Side-chain requirements for a nanobody against an acidic face of ComFB

The site considered here, on the competence protein ComFB from an Oscillospiraceae bacterium, posed a problem of mixed chemistry. Its helices and loops carried many carboxylates, interspersed with arginines and exposed nonpolar side chains. A binder had to cover the nonpolar surface while offering partners to charged groups that would otherwise remain in water.

The target sequence was: MNTEKIENIYLTLIGQMEDAFCVPGVENLFAEGSECDCSYTQMLDAYGRLRDRLGVDDEDADVEQIINALRKIEKIISMKMFEYGMNFAGG

The starting nanobody, of 117 residues, was: DVQLVESGGGVVQPGGSLRLSCVASGYTYRIKSAGWYRQAPGKEREKVAHIFSDGSTKYADSAKGRFTISRDESKNTVYLQMNSLRPEDTAAYYCRAYLAYGLNPYWGQGTLVTVSS

Co-folded model of the target and the binder:
């Protein structure tokens, strides 16, 4: 299994793959009403309230950096867990 | 392709009403939170109203008491009811929304509202 195939599984899992390219058998963890969807929704609402307090209409650079850093950390951990899952399941 | 499509703009006399609609098409992702913005010629774009995922709302001072933002989850649509319209409300109105898990908001193409005698 190569890096491109693993990336496609990850994108399918987080609901960021177009339907035509979704990996069969991989669920969307961000389906409406899921725990991930609810957490994402809470983040969006908090970001909206923060933007209003700051008086900005668009994205705030520092908030975007925080969000992007957390997503990068999450992706690194997710890919490492997948790698360990394959290694230990294979024997 | 995910698109936000606004409709409901038009020409109306002062004191009149219009209802703008914004629907997400393409993917079947739900609108999570959304807002309406407007831009008059030669002016900067400004926020008019916002509806959060929990249903709470917030309005610009210029819109309070006259405009109401609402959401119909069954139609994946956000509305802006505009009452007691004034010539100063003349602008292009844009829908902006966050959809399913995605870090960037989507913008509609805009719908024109003209308030004149």
């Amino acid at each position: 299994m190569n890096t491109e195939k693993i990336e496609n599984i990850y994108l399918t899992l987080i609901g960021q793959m177009e339907d035509a390219f979704c990996v069969p058998g991989v669920e969307n963890l961000f389906a409406e009403g899921s725990e991930c969807d609810c957490s994402y929704t809470q983040m969006l609402d908090a970001y909206g309230r923060l933007r209003d307090r700051l008086g900005v209409d668009d994205e705030d650079a520092d908030v975007e950096q925080i969000i992007n850093a957390l997503r990068k950390i999450e992706k690194i951990i997710s890919m490492k867990m997948f790698e360990y899952g394959m290694n230990f399941a294979g024997g | 392709d995910v698109q936000l499509v606004e409709s409901g703009g038009g020409v109306v006399q002062p004191g009149g009403s219009l209802r703008l609609s914004c629907v997400a098409s393409g993917y079947t992702y739900r609108i999570k939170s959304a807002g309406w913005y407007r831009q008059a010629p030669g002016k900067e774009r400004e926020k008019v109203a916002h509806i959060f995922s929990d249903g709470s709302t917030k309005y610009a001072d210029s819109a309070k008491g006259r405009f109401t933002i609402s959401r119909d989850e069954s139609k994946n649509t956000v509305y802006l009811q505009m009452n007691s319209l004034r010539p100063e409300d003349t602008a292009a109105y844009y829908c902006r929304a966050y959809l399913a898990y995605g870090l960037n908001p989507y913008w509609g193409q805009g719908t024109l509202v003209t308030v004149s005698s």

Numbering was sequential along each chain and followed no antibody scheme. All structures and changes in binding were computed predictions, and none was measured. Each candidate carried substitutions in the binder and was compared with the reference, the best design up to that point.

In the starting model, the binder's CDR2 lay against the target helix bearing Asp45, Gly48, Arg49 and Asp52. CDR3 reached the target's Tyr40, Leu44, Arg51 and Arg71, while CDR1 and the framework added contacts, mostly with acidic residues.

The first candidate, Arg96Glu/Tyr101Asp, lowered predicted affinity. In the reference, Arg96 of CDR3 formed a salt bridge with the target's Glu59, although it lay near the like-charged Arg51. Tyr101 rested against the target's Ile14, Phe30, Tyr40 and Arg71, hydrogen bonding to the last. The variant could not be placed reliably, but charge reversal beside Glu59 and loss of the ring were both plausible costs.

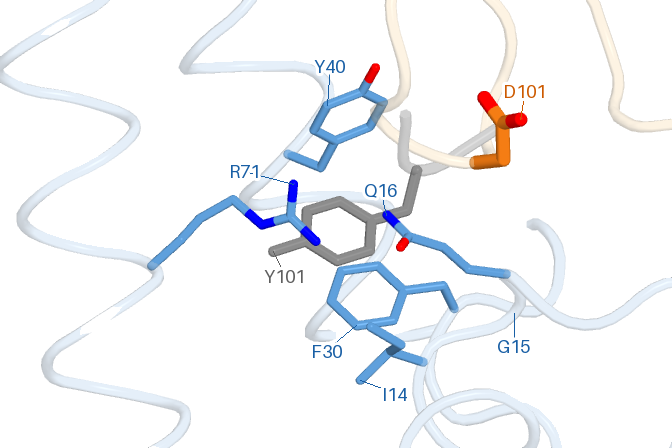
Tyr101Asp, laid onto the earlier pose near target Ile14, Phe30, Tyr40 and Arg71, with the old side chain gray, the new one orange and target residues blue. In every panel, a dashed line is a polar contact in that particular model; only those that persist from model to model count as bonds in the text.

The Lys58Tyr/Tyr98Glu variant showed essentially unchanged predicted binding. In CDR3, Glu98 kept the tyrosine's contact with the target's Leu44 and replaced its hydrogen bond to Arg51 with a salt bridge. In CDR2, Tyr58 still touched the target's Asp52 but could not pair with its charge as lysine had. The binder also lost its Arg96 salt bridge and Tyr101's contacts with target Arg71, so gains and losses may have cancelled. The reference was retained.

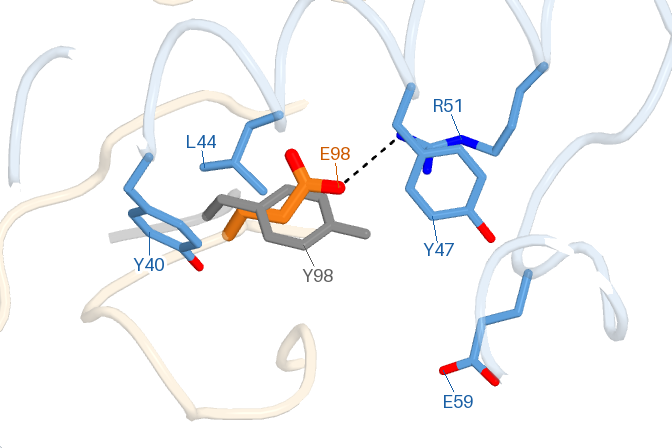
Tyr98Glu beside target Leu44, Tyr47 and Arg51.

What Lys32Gln/Tyr98Asp/Tyr101Arg produced was weaker predicted binding, with no dependable pose. Glutamine removed the charge through which Lys32 of CDR1 had paired with the target's Asp37. Aspartate offered less reach than glutamate toward target Arg51, and Arg101 put a positive charge where a ring had met nonpolar residues and target Arg71. Any of these could have contributed.

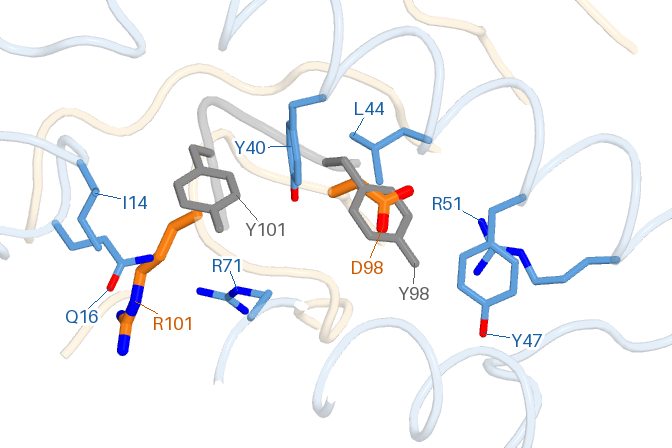
Tyr101Arg and Tyr98Asp with target Ile14, Tyr40, Leu44, Arg51 and Arg71.

With Tyr29Phe/Ala100Asn, affinity was predicted to decrease. Tyr29 of CDR1 had only grazed the target's Gly15 and Met17, and Ala100 of CDR3 had hydrogen bonded to target Tyr40 through its backbone. Neither contact obviously required the original side chain, and the variant's position was uncertain, so the decline remained unexplained.

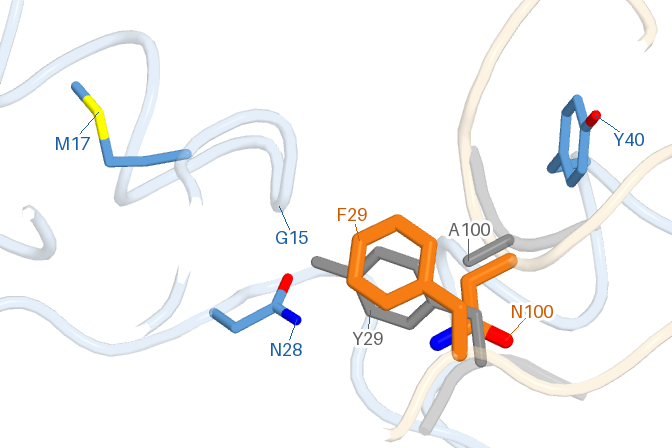
Tyr29Phe and Ala100Asn near target Gly15, Met17 and Tyr40.

Put simply, Ser33Trp/Lys58Met was expected to bind about as tightly as before, and it was not adopted. Ser33 of CDR1 had lain at the margin of the target's Leu44 and Asp45, while methionine removed the charge that paired Lys58 with target Asp52. The modelled pose was too uncertain to show how the bulky tryptophan was accommodated.

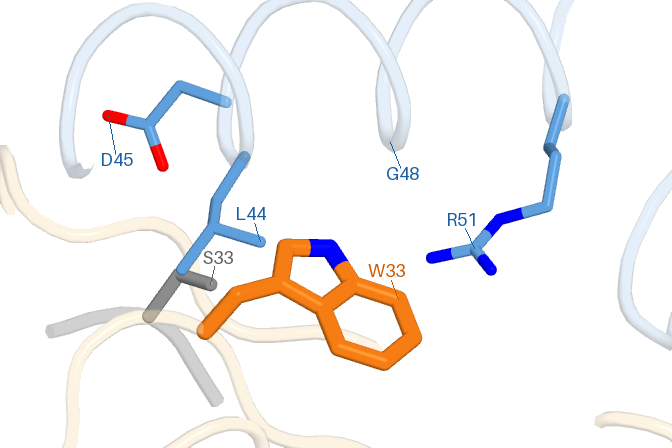
Ser33Trp near target Leu44, Asp45, Gly48 and Arg51.

For Tyr29Leu/Tyr101Phe/Leu103Ile, predicted binding was down against the reference. Phenylalanine preserved the ring at binder position 101 but lacked the hydroxyl for hydrogen bonding to the target's Arg71. Isoleucine reshaped a CDR3 side chain lying against that same arginine, and Leu29 removed a peripheral ring. Without a credible pose, these effects could not be separated.

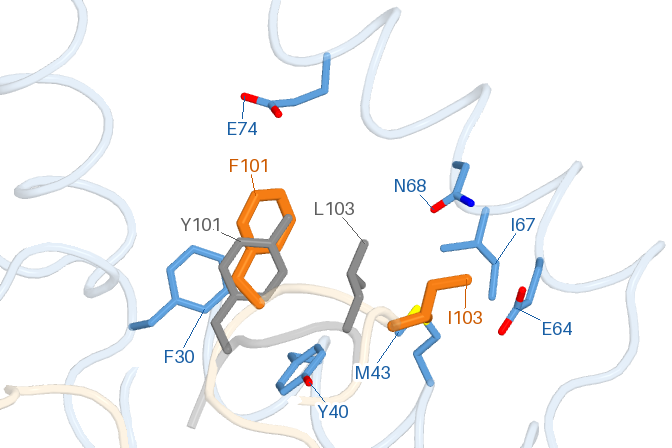
Tyr101Phe and Leu103Ile with target Phe30, Tyr40, Ile67 and Glu74.

The effect of Tyr98Leu/Gly102Leu was to lower predicted affinity, leaving the binding geometry unresolved. Leucine at binder position 98 could offer the target's Arg51 no polar partner. Gly102 had made a backbone hydrogen bond to target Tyr40, and a bulky, branched side chain may have disturbed that part of CDR3.

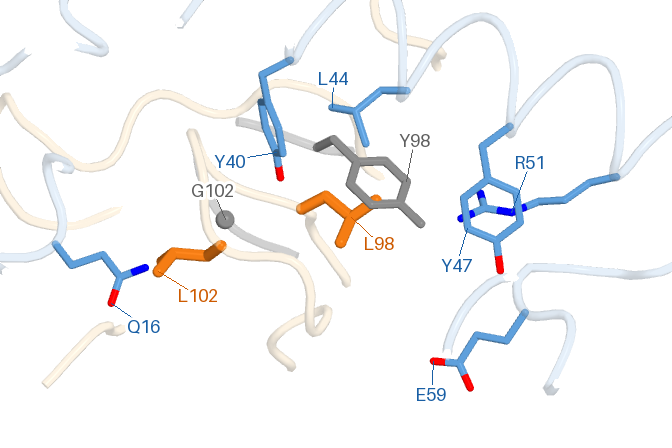
Tyr98Leu and Gly102Leu near target Gln16, Tyr40, Leu44 and Arg51.

The Tyr98Phe/Leu99Ile variant showed poorer predicted binding and adopted no convincing pose. Both substitutions were conservative, and Leu99 had scarcely reached the target's Tyr40. Phenylalanine, however, lacked the hydroxyl that had engaged target Arg51. This again suggested a need for a polar group at position 98, although the branching of Ile99 might also have affected the loop.

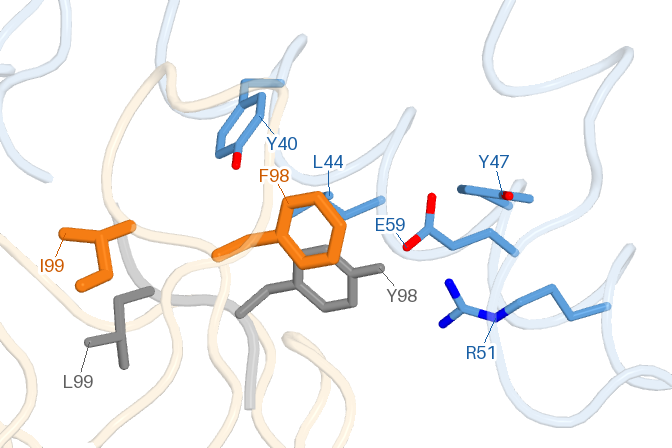
Tyr98Phe and Leu99Ile with target Tyr40, Leu44 and Arg51.

Ser53Ile/Leu99Val/Leu103Tyr produced weaker binding in the prediction. Ser53 of CDR2 had touched the target's Thr41 and hydrogen bonded to Asp45 through both side chain and backbone, so isoleucine may have crowded a close polar approach. Val99 shortened a marginal side chain, and Tyr103 enlarged one beside target Arg71. No trustworthy pose was available to apportion the loss.

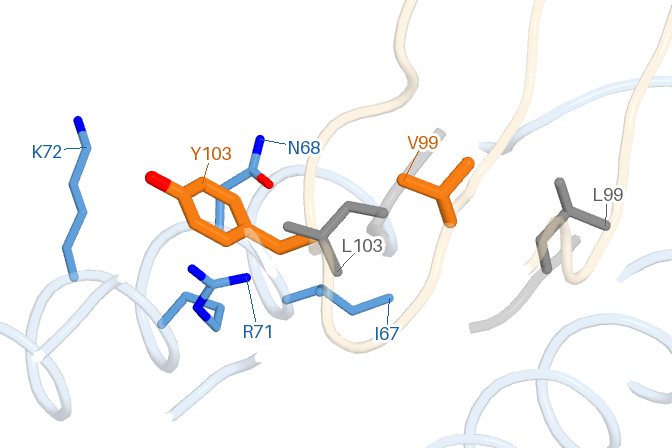
Leu103Tyr and Leu99Val, with target Ile67, Asn68, Arg71 and Lys72.

In the case of Tyr27His/Lys58Glu, affinity was expected to fall. Histidine reduced a CDR1 ring that had rested on the target's Glu18 and Asp19, and glutamate reversed the charge facing target Asp52. Since candidates with a neutral residue at position 58 had held level, repulsion was a reasonable inference, though the variant could not be positioned with confidence.

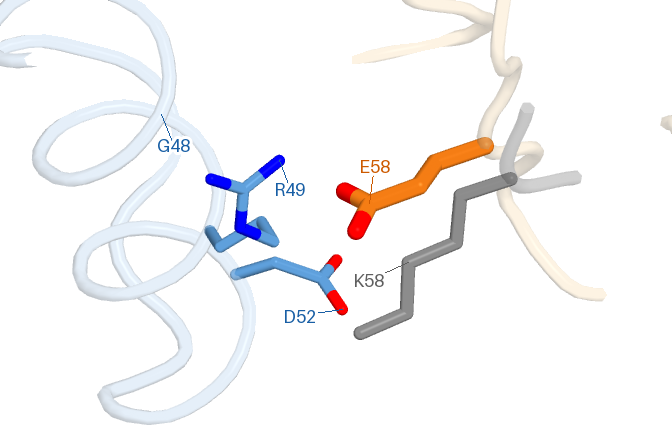
Lys58Glu near target Gly48, Arg49 and Asp52.

Tyr98Phe/Tyr101Val was predicted to make the binder hold the target less tightly, and its placement was again doubtful. Phe98 gave up the hydrogen bond to the target's Arg51, while valine was probably too small to span the surface from target Ile14 and Phe30 to Arg71. Every replacement of Tyr101 had thus accompanied a decline, though always alongside other substitutions.

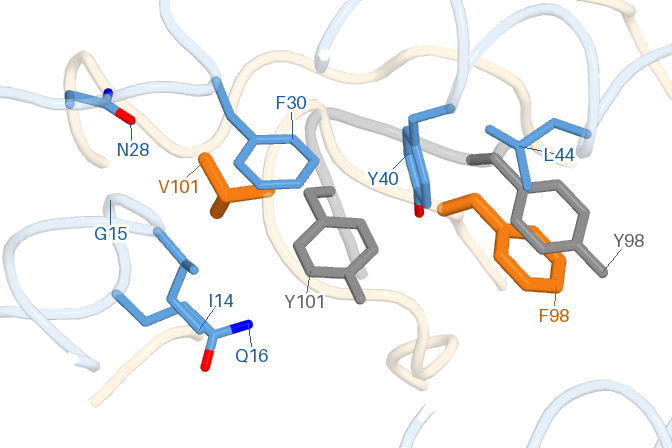
Tyr101Val and Tyr98Phe with target Ile14, Phe30, Tyr40 and Leu44.

For Tyr27Trp/Ser33Thr/Tyr98Glu, predicted binding was up against the reference. Glu98 again formed a salt bridge with the target's Arg51 while touching Leu44, and Thr33, larger than serine by a methyl group, now settled against that leucine too. Trp27 made no persistent contact. Elsewhere, the binder's Arg45 paired with target Asp57 and its Leu99 backbone bonded to Tyr40, while its Arg30 lost target Glu32. Closer complementarity around Leu44 and Arg51 probably helped, but no substitution was isolated. All three were carried into the new reference.

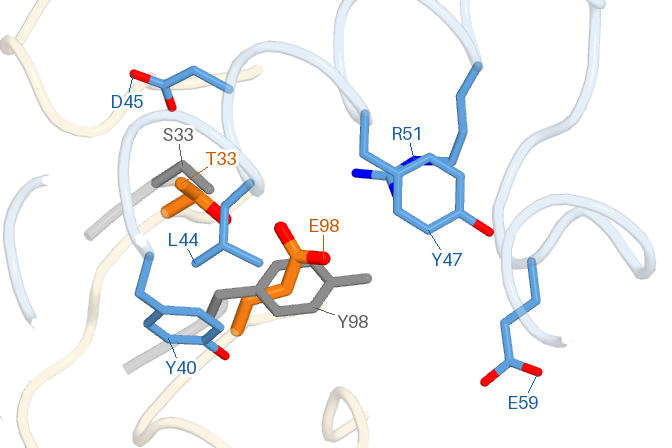
Tyr98Glu and Ser33Thr around target Leu44, Asp45 and Arg51.

Introducing Tyr29Met/Pro105Asn lowered predicted affinity. Met29 remained peripheral, as the tyrosine had been. Asn105 of CDR3 gained hydrogen bonds to the target's Glu59 and Glu64, where proline had only brushed the surface. However, the new Arg45 and Leu99 interactions disappeared, as did a hydrogen bond from binder Trp107 to target Asp58. Proline may have been holding the loop in a useful shape, and added local bonds did not ensure a better interface.

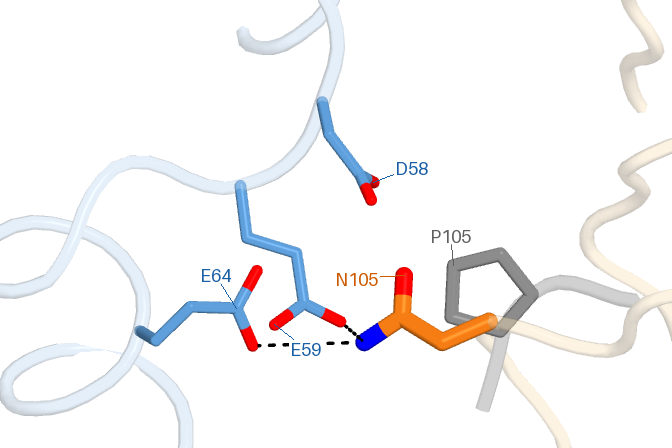
Pro105Asn beside target Asp58, Glu59 and Glu64.

The Ser53Gly/Lys58Arg variant showed better predicted binding. Gly53 gave up the serine's contact with the target's Thr41 and its side-chain hydrogen bond to Asp45. It kept the backbone bond to Asp45, however, and the binder's Asp54 gained another. Arg58 preserved the salt bridge with target Asp52 and also lay against Arg49. Glycine may have let the CDR2 backbone fit more closely, while arginine offered a broader surface. Both were retained in the new reference.

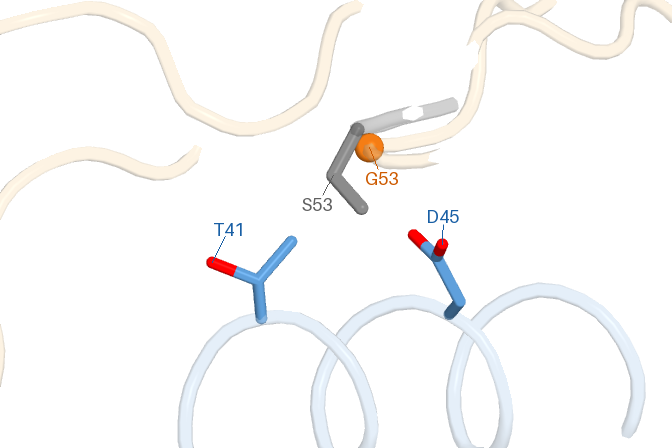
Ser53Gly near target Thr41 and Asp45.

What Thr33Pro/Phe52Leu produced was much weaker predicted binding. Phe52 of CDR2 had covered the target's Asp45, Gly48 and Arg49, whereas leucine reached only Asp45. A helical glycine leaves a flat patch, which an aromatic ring is well suited to cover. Pro33 still touched target Leu44, but it removed a backbone amide hydrogen, and the salt bridge from binder Glu98 to target Arg51 was also lost.

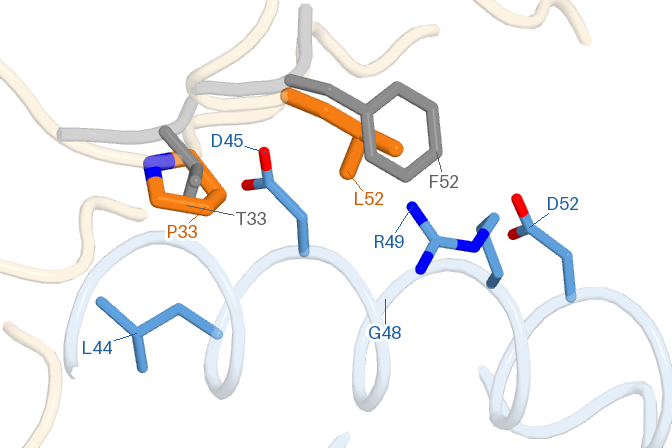
Phe52Leu and Thr33Pro with target Leu44, Asp45, Gly48 and Arg49.

With Phe52Leu/Glu98Ile, affinity was predicted to decrease sharply. Leu52 again failed to reach the target's Gly48 and Arg49. Ile98 made nonpolar contact with target Tyr40 and Leu44 but could not pair with Arg51, and binder Thr33 lost its contact with Leu44. Both large declines thus involved loss of the Phe52 ring and the Glu98 salt bridge, implicating these features without distinguishing between them.

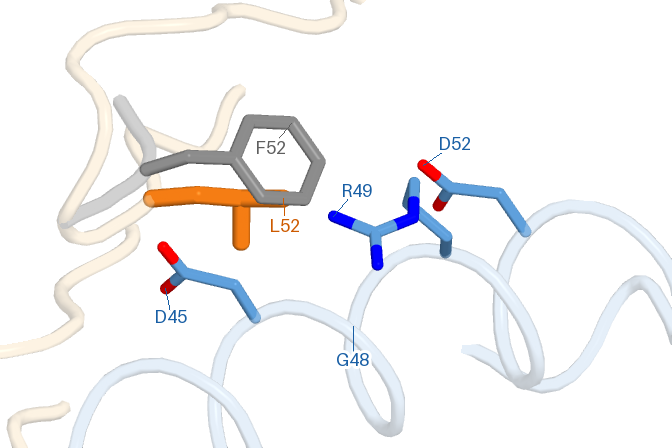
Phe52Leu against target Asp45, Gly48, Arg49 and Asp52.

Gly102Pro/Leu103Tyr was predicted to make the binder hold the target more tightly. Both CDR3 positions had made only glancing contact in the reference. Pro102 now rested on the target's Gln16 and Arg71, while Tyr103 lay among Met43, Leu44, Tyr47, Ile67 and Glu64, hydrogen bonding to the glutamate. The binder's Ala100 lost its backbone bond to target Tyr40. Because Leu103Tyr had earlier appeared in a poorer candidate, its value probably depended on context: proline may have oriented the ring, or the earlier companions may have masked a benefit. Both substitutions were kept.

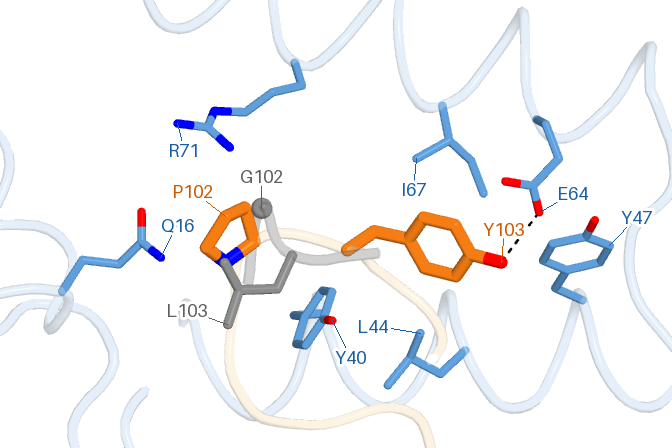
Leu103Tyr and Gly102Pro, with the old binder laid onto the new pose, near target Gln16, Leu44, Tyr47, Glu64, Ile67 and Arg71.

This candidate was the best overall, with a confidently modelled interface and far better predicted binding than the start. It carried Tyr27Trp/Ser33Thr/Ser53Gly/Lys58Arg/Tyr98Glu/Gly102Pro/Leu103Tyr, and its Trp27 now lay against the target's Gln16, Met17 and Glu18.

Its sequence was: DVQLVESGGGVVQPGGSLRLSCVASGWTYRIKTAGWYRQAPGKEREKVAHIFGDGSTRYADSAKGRFTISRDESKNTVYLQMNSLRPEDTAAYYCRAELAYPYNPYWGQGTLVTVSS

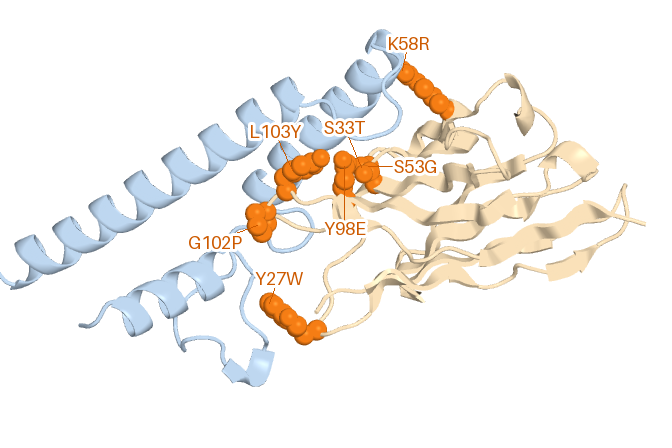
The whole final complex, with the target pale blue, the binder pale orange and side chains differing from the start as orange spheres.

Taken together, the predictions favored aromatic side chains at three binder positions: Phe52 over the target's Gly48, Tyr101 against Ile14, Phe30 and Tyr40, and Tyr103, accompanied by Pro102, between the nonpolar patch around Met43 and the carboxylate of Glu64. They also favored glutamate at binder position 98 for target Arg51, threonine at 33 beside Leu44, glycine at 53 near Asp45 and arginine at 58 opposite Asp52. The binder's Lys32, Arg45, Lys47 and Arg96 paired with the surrounding carboxylates.

The predictions disfavored leucine at binder position 52, nonpolar residues at 98, branched bulk at 53 or 102, acids at 58 or 96, and replacement of Tyr29, Tyr101 or Pro105, although each preference was inferred from combined substitutions. Overall, they favored a binder that laid rings on the target's flat and nonpolar patches and met the neighboring charges with opposite ones.